Interviewer: The target is a bacterial PilT protein domain protein, with this sequence: MRVLIDTHALIWFCEGNPSLSATARAAMEDAANERCVSHASAWEVAIKLSLGKLQIQGGYQMLFPGVLDANGFALLPPSVAHYQALIPLPRHHGDPFDRLIIAQAQVEGLTIVTCDTAFAAYGVPLLW

The starting nanobody, numbered sequentially along its chain, is: EVQLVESGGGLVQPGGSLTLSCAASGFTVSDYDMAWYRQAPGKKRELVAAILPLGILYYMDSVKGRFTISRDNAKNSVYLQMNSLRAEDTAVYYCARVNMFRPDDISWGQGTLVTVSS

Predicted structure:
């Protein structure tokens, strides 16, 4: 399957955090899946590091691209088509990073790995 | 008590190989982020490789393709296979129990010296 992993799922996967569901973990561990992480998540993490709300041993480069490259995760850049899909999105979710992730999943036909129930209102396939 | 005991360091020629071992006690290695750091004389200690609880790997750019981190949960041990060694790999190598998202939560081993010299 083709999945787009949200920011919290990625962090919990790296932590080995039990908040990551068994279904999400299995999908992220399966190398037969196309496993994508959005540039929106990379940007969100950079902002959190800048604000001191997150810390990463080894720095930002350990996660982006270090861990992604070493473990076969693809980093998905935004395109103009993704921004065009973003514009008419209903306001069920206010977080700009999550709204871009939703738009990317709609355009690219990806299943979102997330526990955020607000994503369900957009009709994109979810996995948790 | 958390203990990390490194072994396997030594003198090796450029292009050679060494395997470093880290025997851990006081905790289960598969529950934690485990890492190898190195410190060359006059340099800061730098992260070389890591293995996270779910088997997620990290390598610094200069060692990619030459070094492999692994762990043996039955022996509660972590390894660093070092191939194609270069003079710039000369350093004291430290095993560490770390936390990727809590940088001040580190337990260090005593270190093992690797010298790459003709």
């Amino acid at each position: 399957m083709r999945v787009l992993i949200d920011t919290h799922a990625l962090i919990w996967f790296c932590e080995g955090n039990p908040s990551l569901s068994a279904t999400a973990r299995a999908a992220m561990e399966d190398a037969a899946n196309e496993r994508c992480v959005s540039h929106a998540s990379a940007w969100e993490v950079a902002i959190k590091l800048s604000l001191g709300k997150l810390q990463i041993q080894g720095g930002y480069q350990m996660l982006f691209p270090g861990v992604l490259d070493a473990n076969g995760f693809a980093l998905l850049p935004p395109s103009v088509a993704h921004y065009q899909a973003l514009i008419p999105l209903p306001r069920h979710h206010g977080d700009p990073f999550d709204r871009l992730i939703i738009a990317q999943a709609q355009v690219e036909g990806l299943t979102i790995v997330t526990c955020d129930t607000a994503f369900a209102a957009y009709g994109v396939p979810l996995l948790w | 008590e958390v203990q990390l005991v490194e072994s396997g360091g030594g003198l090796v020629q450029p292009g050679g190989s060494l395997t470093l071992s880290c025997a851990a006690s006081g905790f289960t290695v598969s529950d934690y982020d485990m890492a190898w750091y190195r410190q060359a004389p006059g340099k800061k200690r730098e992260l070389v490789a890591a293995i996270l609880p779910l088997g997620i790997l990290y390598y610094m750019d200069s060692v990619k393709g030459r070094f492999t981190i692994s762990r043996d949960n039955a022996k509660n041990s972590v390894y660093l296979q070092m191939n194609s060694l270069r003079a710039e790999d000369t350093a004291v190598y430290y095993c560490a129990r770390v936390n990727m998202f809590r940088p001040d939560d580190i337990s260090w081993g005593q270190g093992t010296l690797v010298t790459v010299s003709s």

Designer: Every structure and change in binding here is computed rather than measured, reflecting how a prediction model judges each variant's interface.

Interviewer: The first round is L57D, in the binder's CDR2. What happens?

Designer: Leu57 starts with a backbone hydrogen bond to target Asn71. With aspartate, the modelled interface deteriorates sharply, and no reliable pose emerges. A backbone bond does not require leucine, so that contact alone cannot explain the loss.

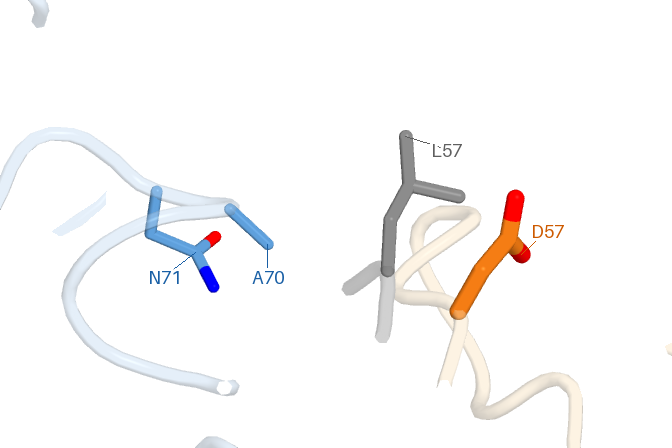
L57D near target Ala70 and Asn71, with the old side chain in gray, the new one in orange and target residues in blue. These views use one predicted model apiece and draw its polar contacts as dashes; the text goes by what most predictions agree on, which may be fewer bonds.

Interviewer: What about I56S, next door?

Designer: The binder's Ile56 rests against target Phe13 and Val67. Predicted affinity decreases greatly, and the nanobody cannot be placed with confidence. Serine is small and polar, probably a poor partner for these hydrophobic side chains.

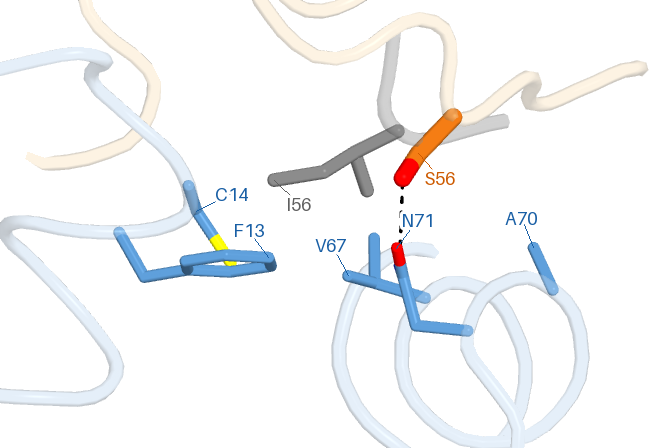
I56S beside target Phe13, Cys14 and Val67.

Interviewer: How does F101Y, in CDR3, fare?

Designer: Phe101 sits among target Ile11, Cys14, Glu15, Leu54 and Ile56. The replacement brings a large decrease in predicted affinity and leaves the pose uncertain. Tyrosine adds only a hydroxyl, which suggests that this largely nonpolar pocket has little room for a polar tip.

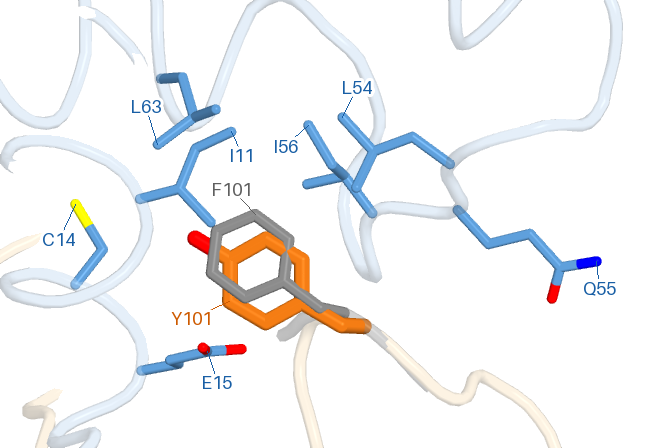
F101Y among target Ile11, Cys14, Glu15, Leu54 and Ile56.

Interviewer: And F101L at the same position?

Designer: This swaps the ring in that pocket for a branched aliphatic side chain. The modelled interface deteriorates badly, with no dependable pose to inspect. Hydrophobicity alone seems insufficient, and the ring's size and flat shape may matter too.

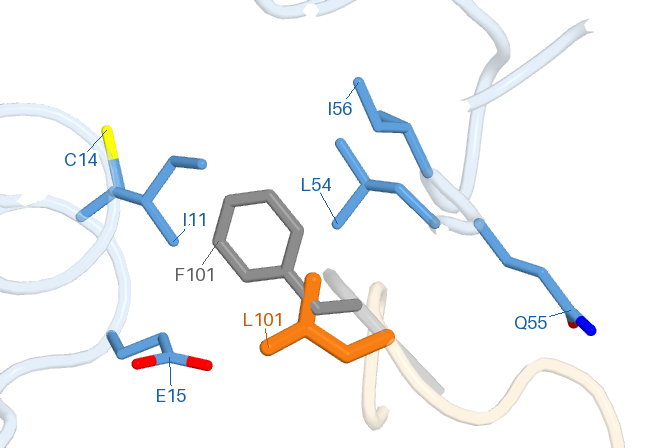
F101L laid onto the earlier design's pose, near target Ile11, Cys14, Glu15 and Ile56.

Interviewer: Back in CDR2, what does L54Q do?

Designer: The binder's Leu54 lies against target Phe13, Gly16 and Arg25. With glutamine, predicted affinity decreases steeply and the binding arrangement becomes unclear. A polar amide probably cannot replace leucine's nonpolar contact with the target's aromatic ring.

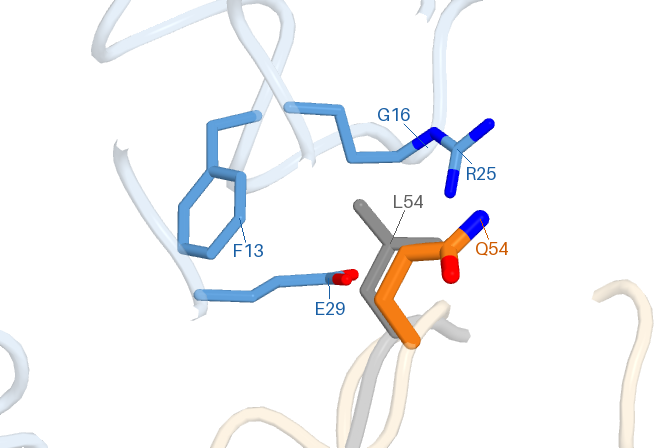
L54Q with target Phe13, Gly16, Arg25 and Glu29.

Interviewer: What comes of I56V?

Designer: It trims a carbon from the binder isoleucine that touches target Phe13 and Val67. The modelled interface improves greatly, and this variant becomes the reference, the design that subsequent replacements build on and are compared with. Valine touches the same residues, so the contacts do not explain the gain. It may fit more comfortably while remaining branched and nonpolar.

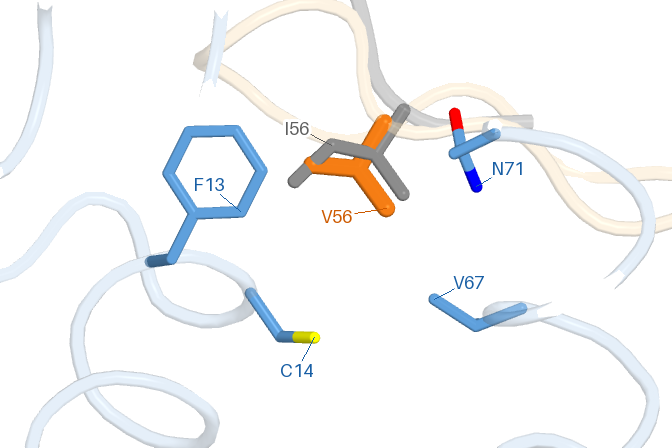
I56V beside target Phe13, Cys14 and Val67.

Interviewer: With Val56 in place, how does L57Y turn out?

Designer: Tyrosine replaces the leucine that has the backbone bond to target Asn71. Predicted affinity decreases heavily, and the model settles on no convincing pose. Leucine may help position this stretch of CDR2 in a way that a bulky ring cannot.

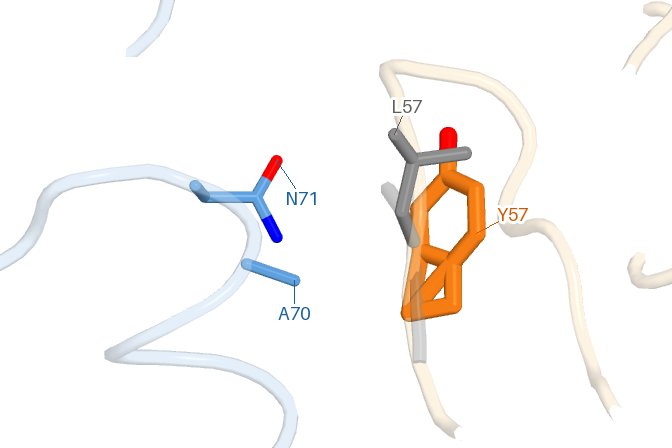
L57Y near target Ala70 and Asn71.

Interviewer: What about L57G?

Designer: That removes the side chain at the same link to target Asn71. The modelled interface deteriorates severely, leaving no trustworthy contacts to read. Glycine allows much more backbone movement, which could unsettle the segment that forms the bond.

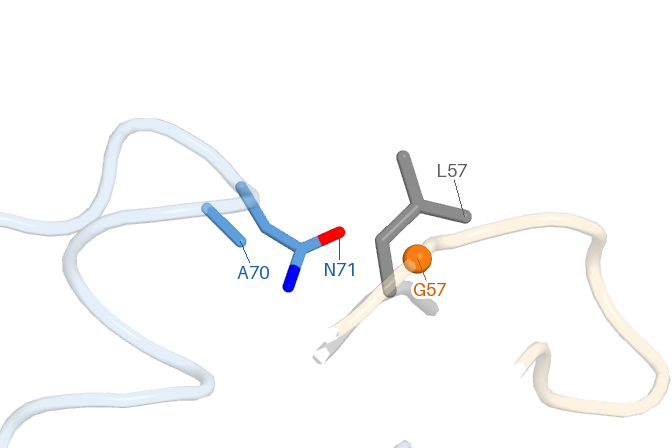
L57G laid onto the earlier design's pose, near target Ala70 and Asn71.

Interviewer: How does the round with L52Y go?

Designer: Leu52, also in CDR2, touches target Cys14. There is a large decrease in predicted affinity, and the nanobody's placement is unresolved. A rigid ring with a hydroxyl may be too bulky or too polar for the space beside that cysteine.

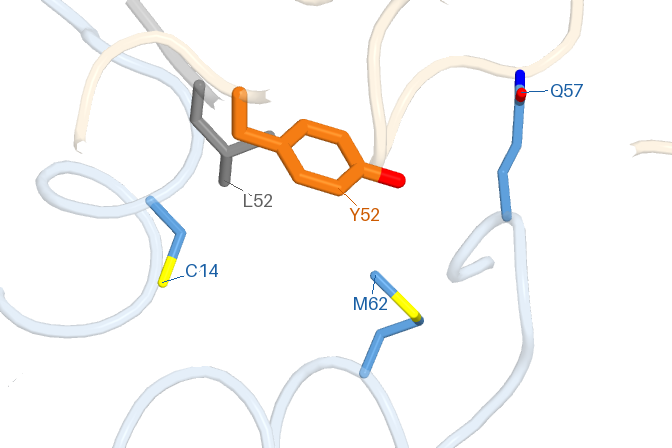
L52Y with target Cys14, Gln57 and Met62.

Interviewer: And L57F?

Designer: The reference still has Leu57 and its backbone bond to target Asn71. With phenylalanine, the modelled interface deteriorates markedly and lacks a credible pose. Aspartate, glycine, tyrosine and phenylalanine all fare poorly here, so I infer that leucine's particular shape supports the local structure, though the contacts do not show how.

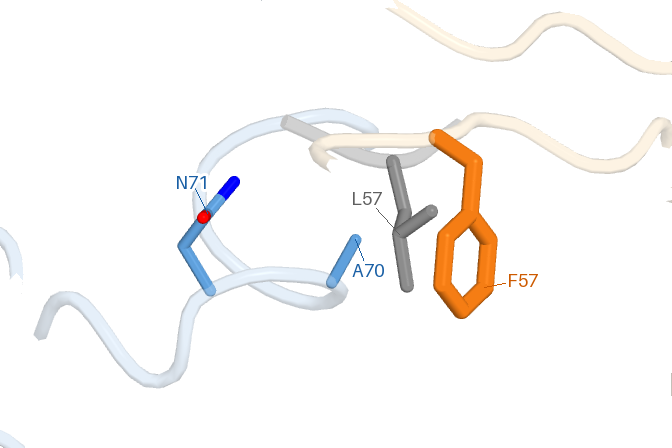
L57F near target Ala70 and Asn71.

Interviewer: What does F101S do in CDR3?

Designer: It takes away the ring lying between target Ile11, Cys14 and Glu15 in a helix and target Leu54 and Ile56 in a loop. Predicted affinity decreases sharply, without a reliable pose. Serine is probably too short and polar to fill that space.

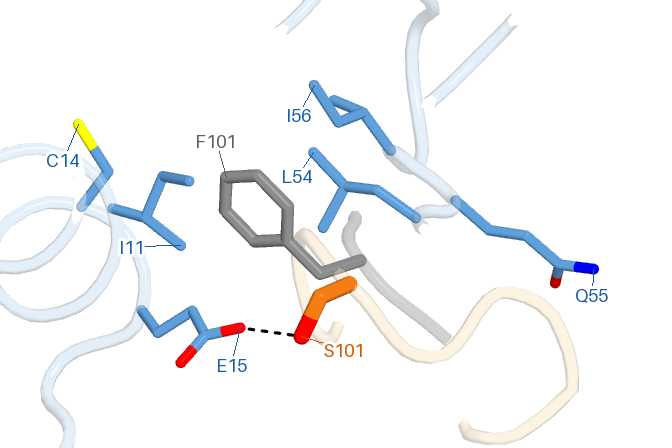
F101S among target Ile11, Cys14, Glu15, Leu54 and Ile56.

Interviewer: How about L52M?

Designer: This changes the leucine that meets target Cys14. Predicted affinity increases, so Met52 joins Val56 in the reference. Methionine keeps the cysteine contact. Its flexible, unbranched chain may adapt to that surface better than leucine or tyrosine can, while staying hydrophobic.

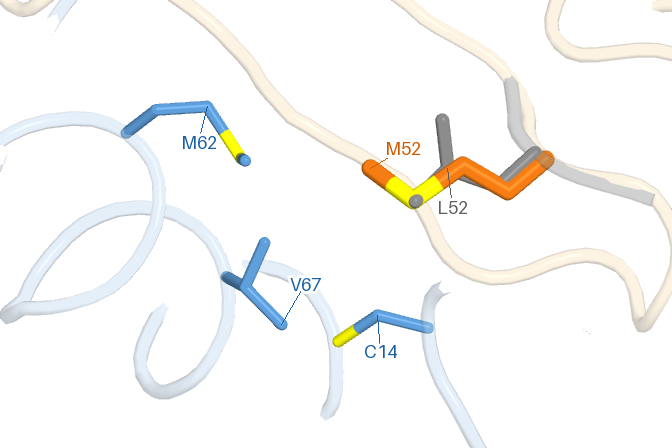
L52M with target Cys14, Met62 and Val67.

Interviewer: What happens with V56T?

Designer: In the current reference, Val56 contacts target Phe13, Cys14 and Val67. The modelled interface deteriorates greatly, and the pose becomes uncertain. Threonine has nearly valine's shape, with a hydroxyl in place of a methyl. Together with the serine result, that points to polarity as the likely problem.

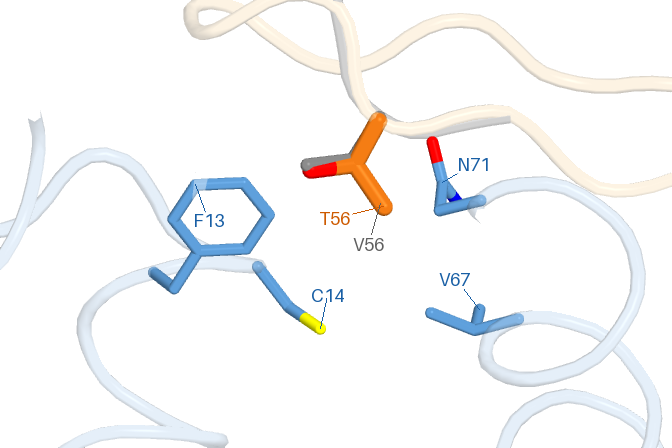
V56T beside target Phe13, Cys14 and Val67.

Interviewer: And with L54R?

Designer: The binder's Leu54 still leans on target Phe13, Gly16 and Arg25. Predicted affinity decreases. Arginine forms a salt bridge with target Glu29 and touches target Arg25, but that puts positive charges close together. It no longer meets Phe13 or Gly16, and binder Val56 loses target Val67. The salt bridge apparently cannot make up for the repulsion and lost packing.

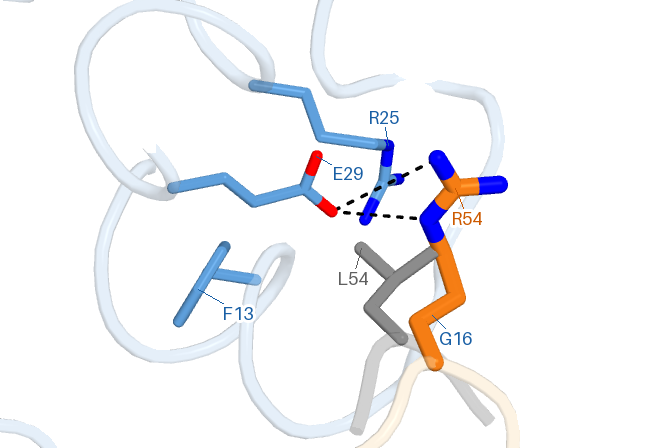
L54R with target Phe13, Gly16, Arg25 and Glu29.

Interviewer: How does P103L fare?

Designer: Pro103, in CDR3, lies against Gln55 and Gln57 of the target's loop. The modelled interface improves, and Leu103 is carried into the reference. Leucine keeps those contacts and adds a backbone hydrogen bond to target Gln55, while binder Arg102 gains one to target Gln57. Removing proline's ring frees a backbone NH and relaxes the local geometry, which may let the loops pair more closely.

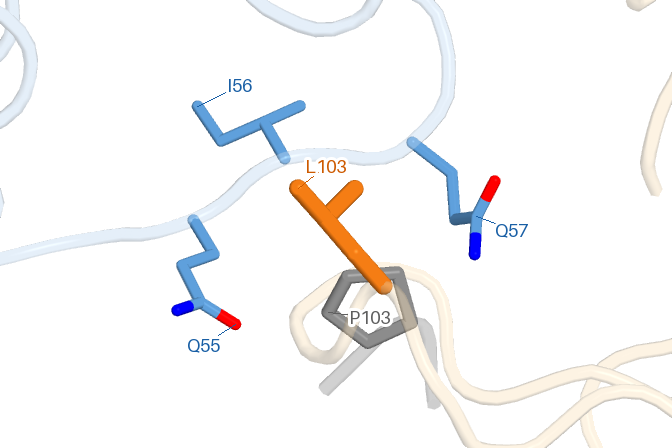
P103L alongside target Gln55, Ile56 and Gln57.

Interviewer: What does F101Y do in this background?

Designer: Here Phe101 touches target Ile11, Cys14, Glu15 and Ile56. Predicted affinity decreases by a wide margin. Tyrosine loses Ile11 while keeping the others, and binder Leu103 gains a backbone hydrogen bond to target Gln57. The hydroxyl probably stops the ring from seating as phenylalanine does, and the added bond does not appear to compensate.

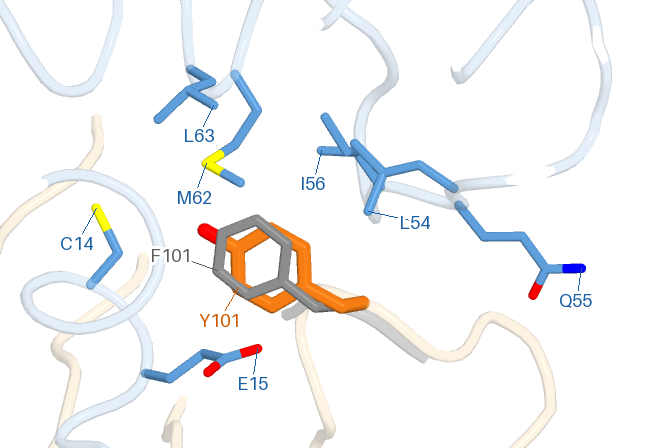
F101Y among target Cys14, Glu15, Ile56, Met62 and Leu63.

Interviewer: What about L54K?

Designer: Lysine replaces the binder leucine that covers target Phe13, Gly16 and Arg25. The modelled interface deteriorates sharply. Lysine finds no consistent partner on the target, and binder Val56 again loses target Val67. As with glutamine and arginine, lost nonpolar packing is the likely cause. Arginine's salt bridge may explain why its setback is smaller.

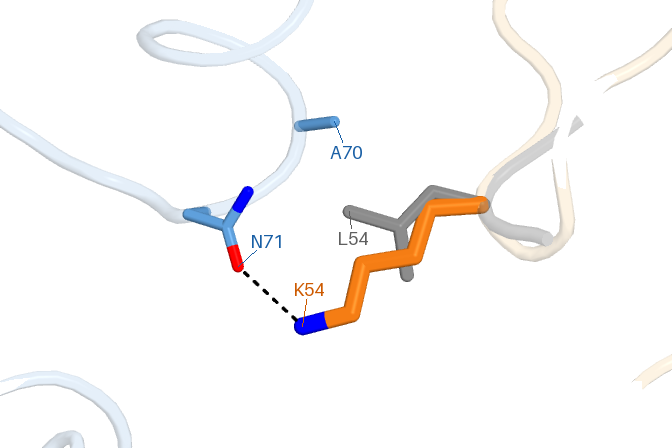
L54K with the old binder laid onto the new pose, showing target Ala70 and Asn71.

Interviewer: Which design ranks highest overall?

Designer: The one combining I56V, L52M and P103L, which has a confidently modelled interface and a large increase in predicted affinity over the start. Its sequence is: EVQLVESGGGLVQPGGSLTLSCAASGFTVSDYDMAWYRQAPGKKRELVAAIMPLGVLYYMDSVKGRFTISRDNAKNSVYLQMNSLRAEDTAVYYCARVNMFRLDDISWGQGTLVTVSS

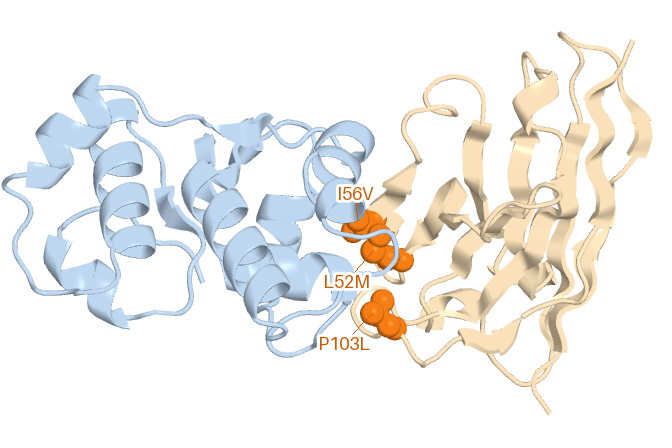
The whole final complex, with the target in pale blue, the binder in pale orange and the side chains that differ from the start as orange spheres.

Interviewer: What does this target want from a binder?

Designer: The predictions favor closely fitted nonpolar side chains around target Phe13, Cys14 and Val67. In CDR2, that means flexible methionine at 52, leucine at 54 and compact valine at 56. Leucine is also preferred at 57, where the link to target Asn71 is a backbone hydrogen bond.

In CDR3, they favor phenylalanine at 101, reaching target Ile11, and leucine over proline at 103. Binder Met100, Arg102 and Leu103 then form backbone hydrogen bonds along the target loop at Gln55 and Gln57.

Around these, binder Tyr37 hydrogen-bonds to target Gln57, binder Tyr58 meets target Met62 and Gly66, binder Tyr59 touches target Ala70, and binder Lys64 forms a salt bridge with target Asp69. No round varies those positions, so their importance is untested.

The predictions argue against polar or charged side chains at binder positions 54 and 56, tyrosine at 52, and aspartate, glycine or aromatic rings at 57. At 101, they favor keeping phenylalanine over both smaller side chains and its close relative tyrosine.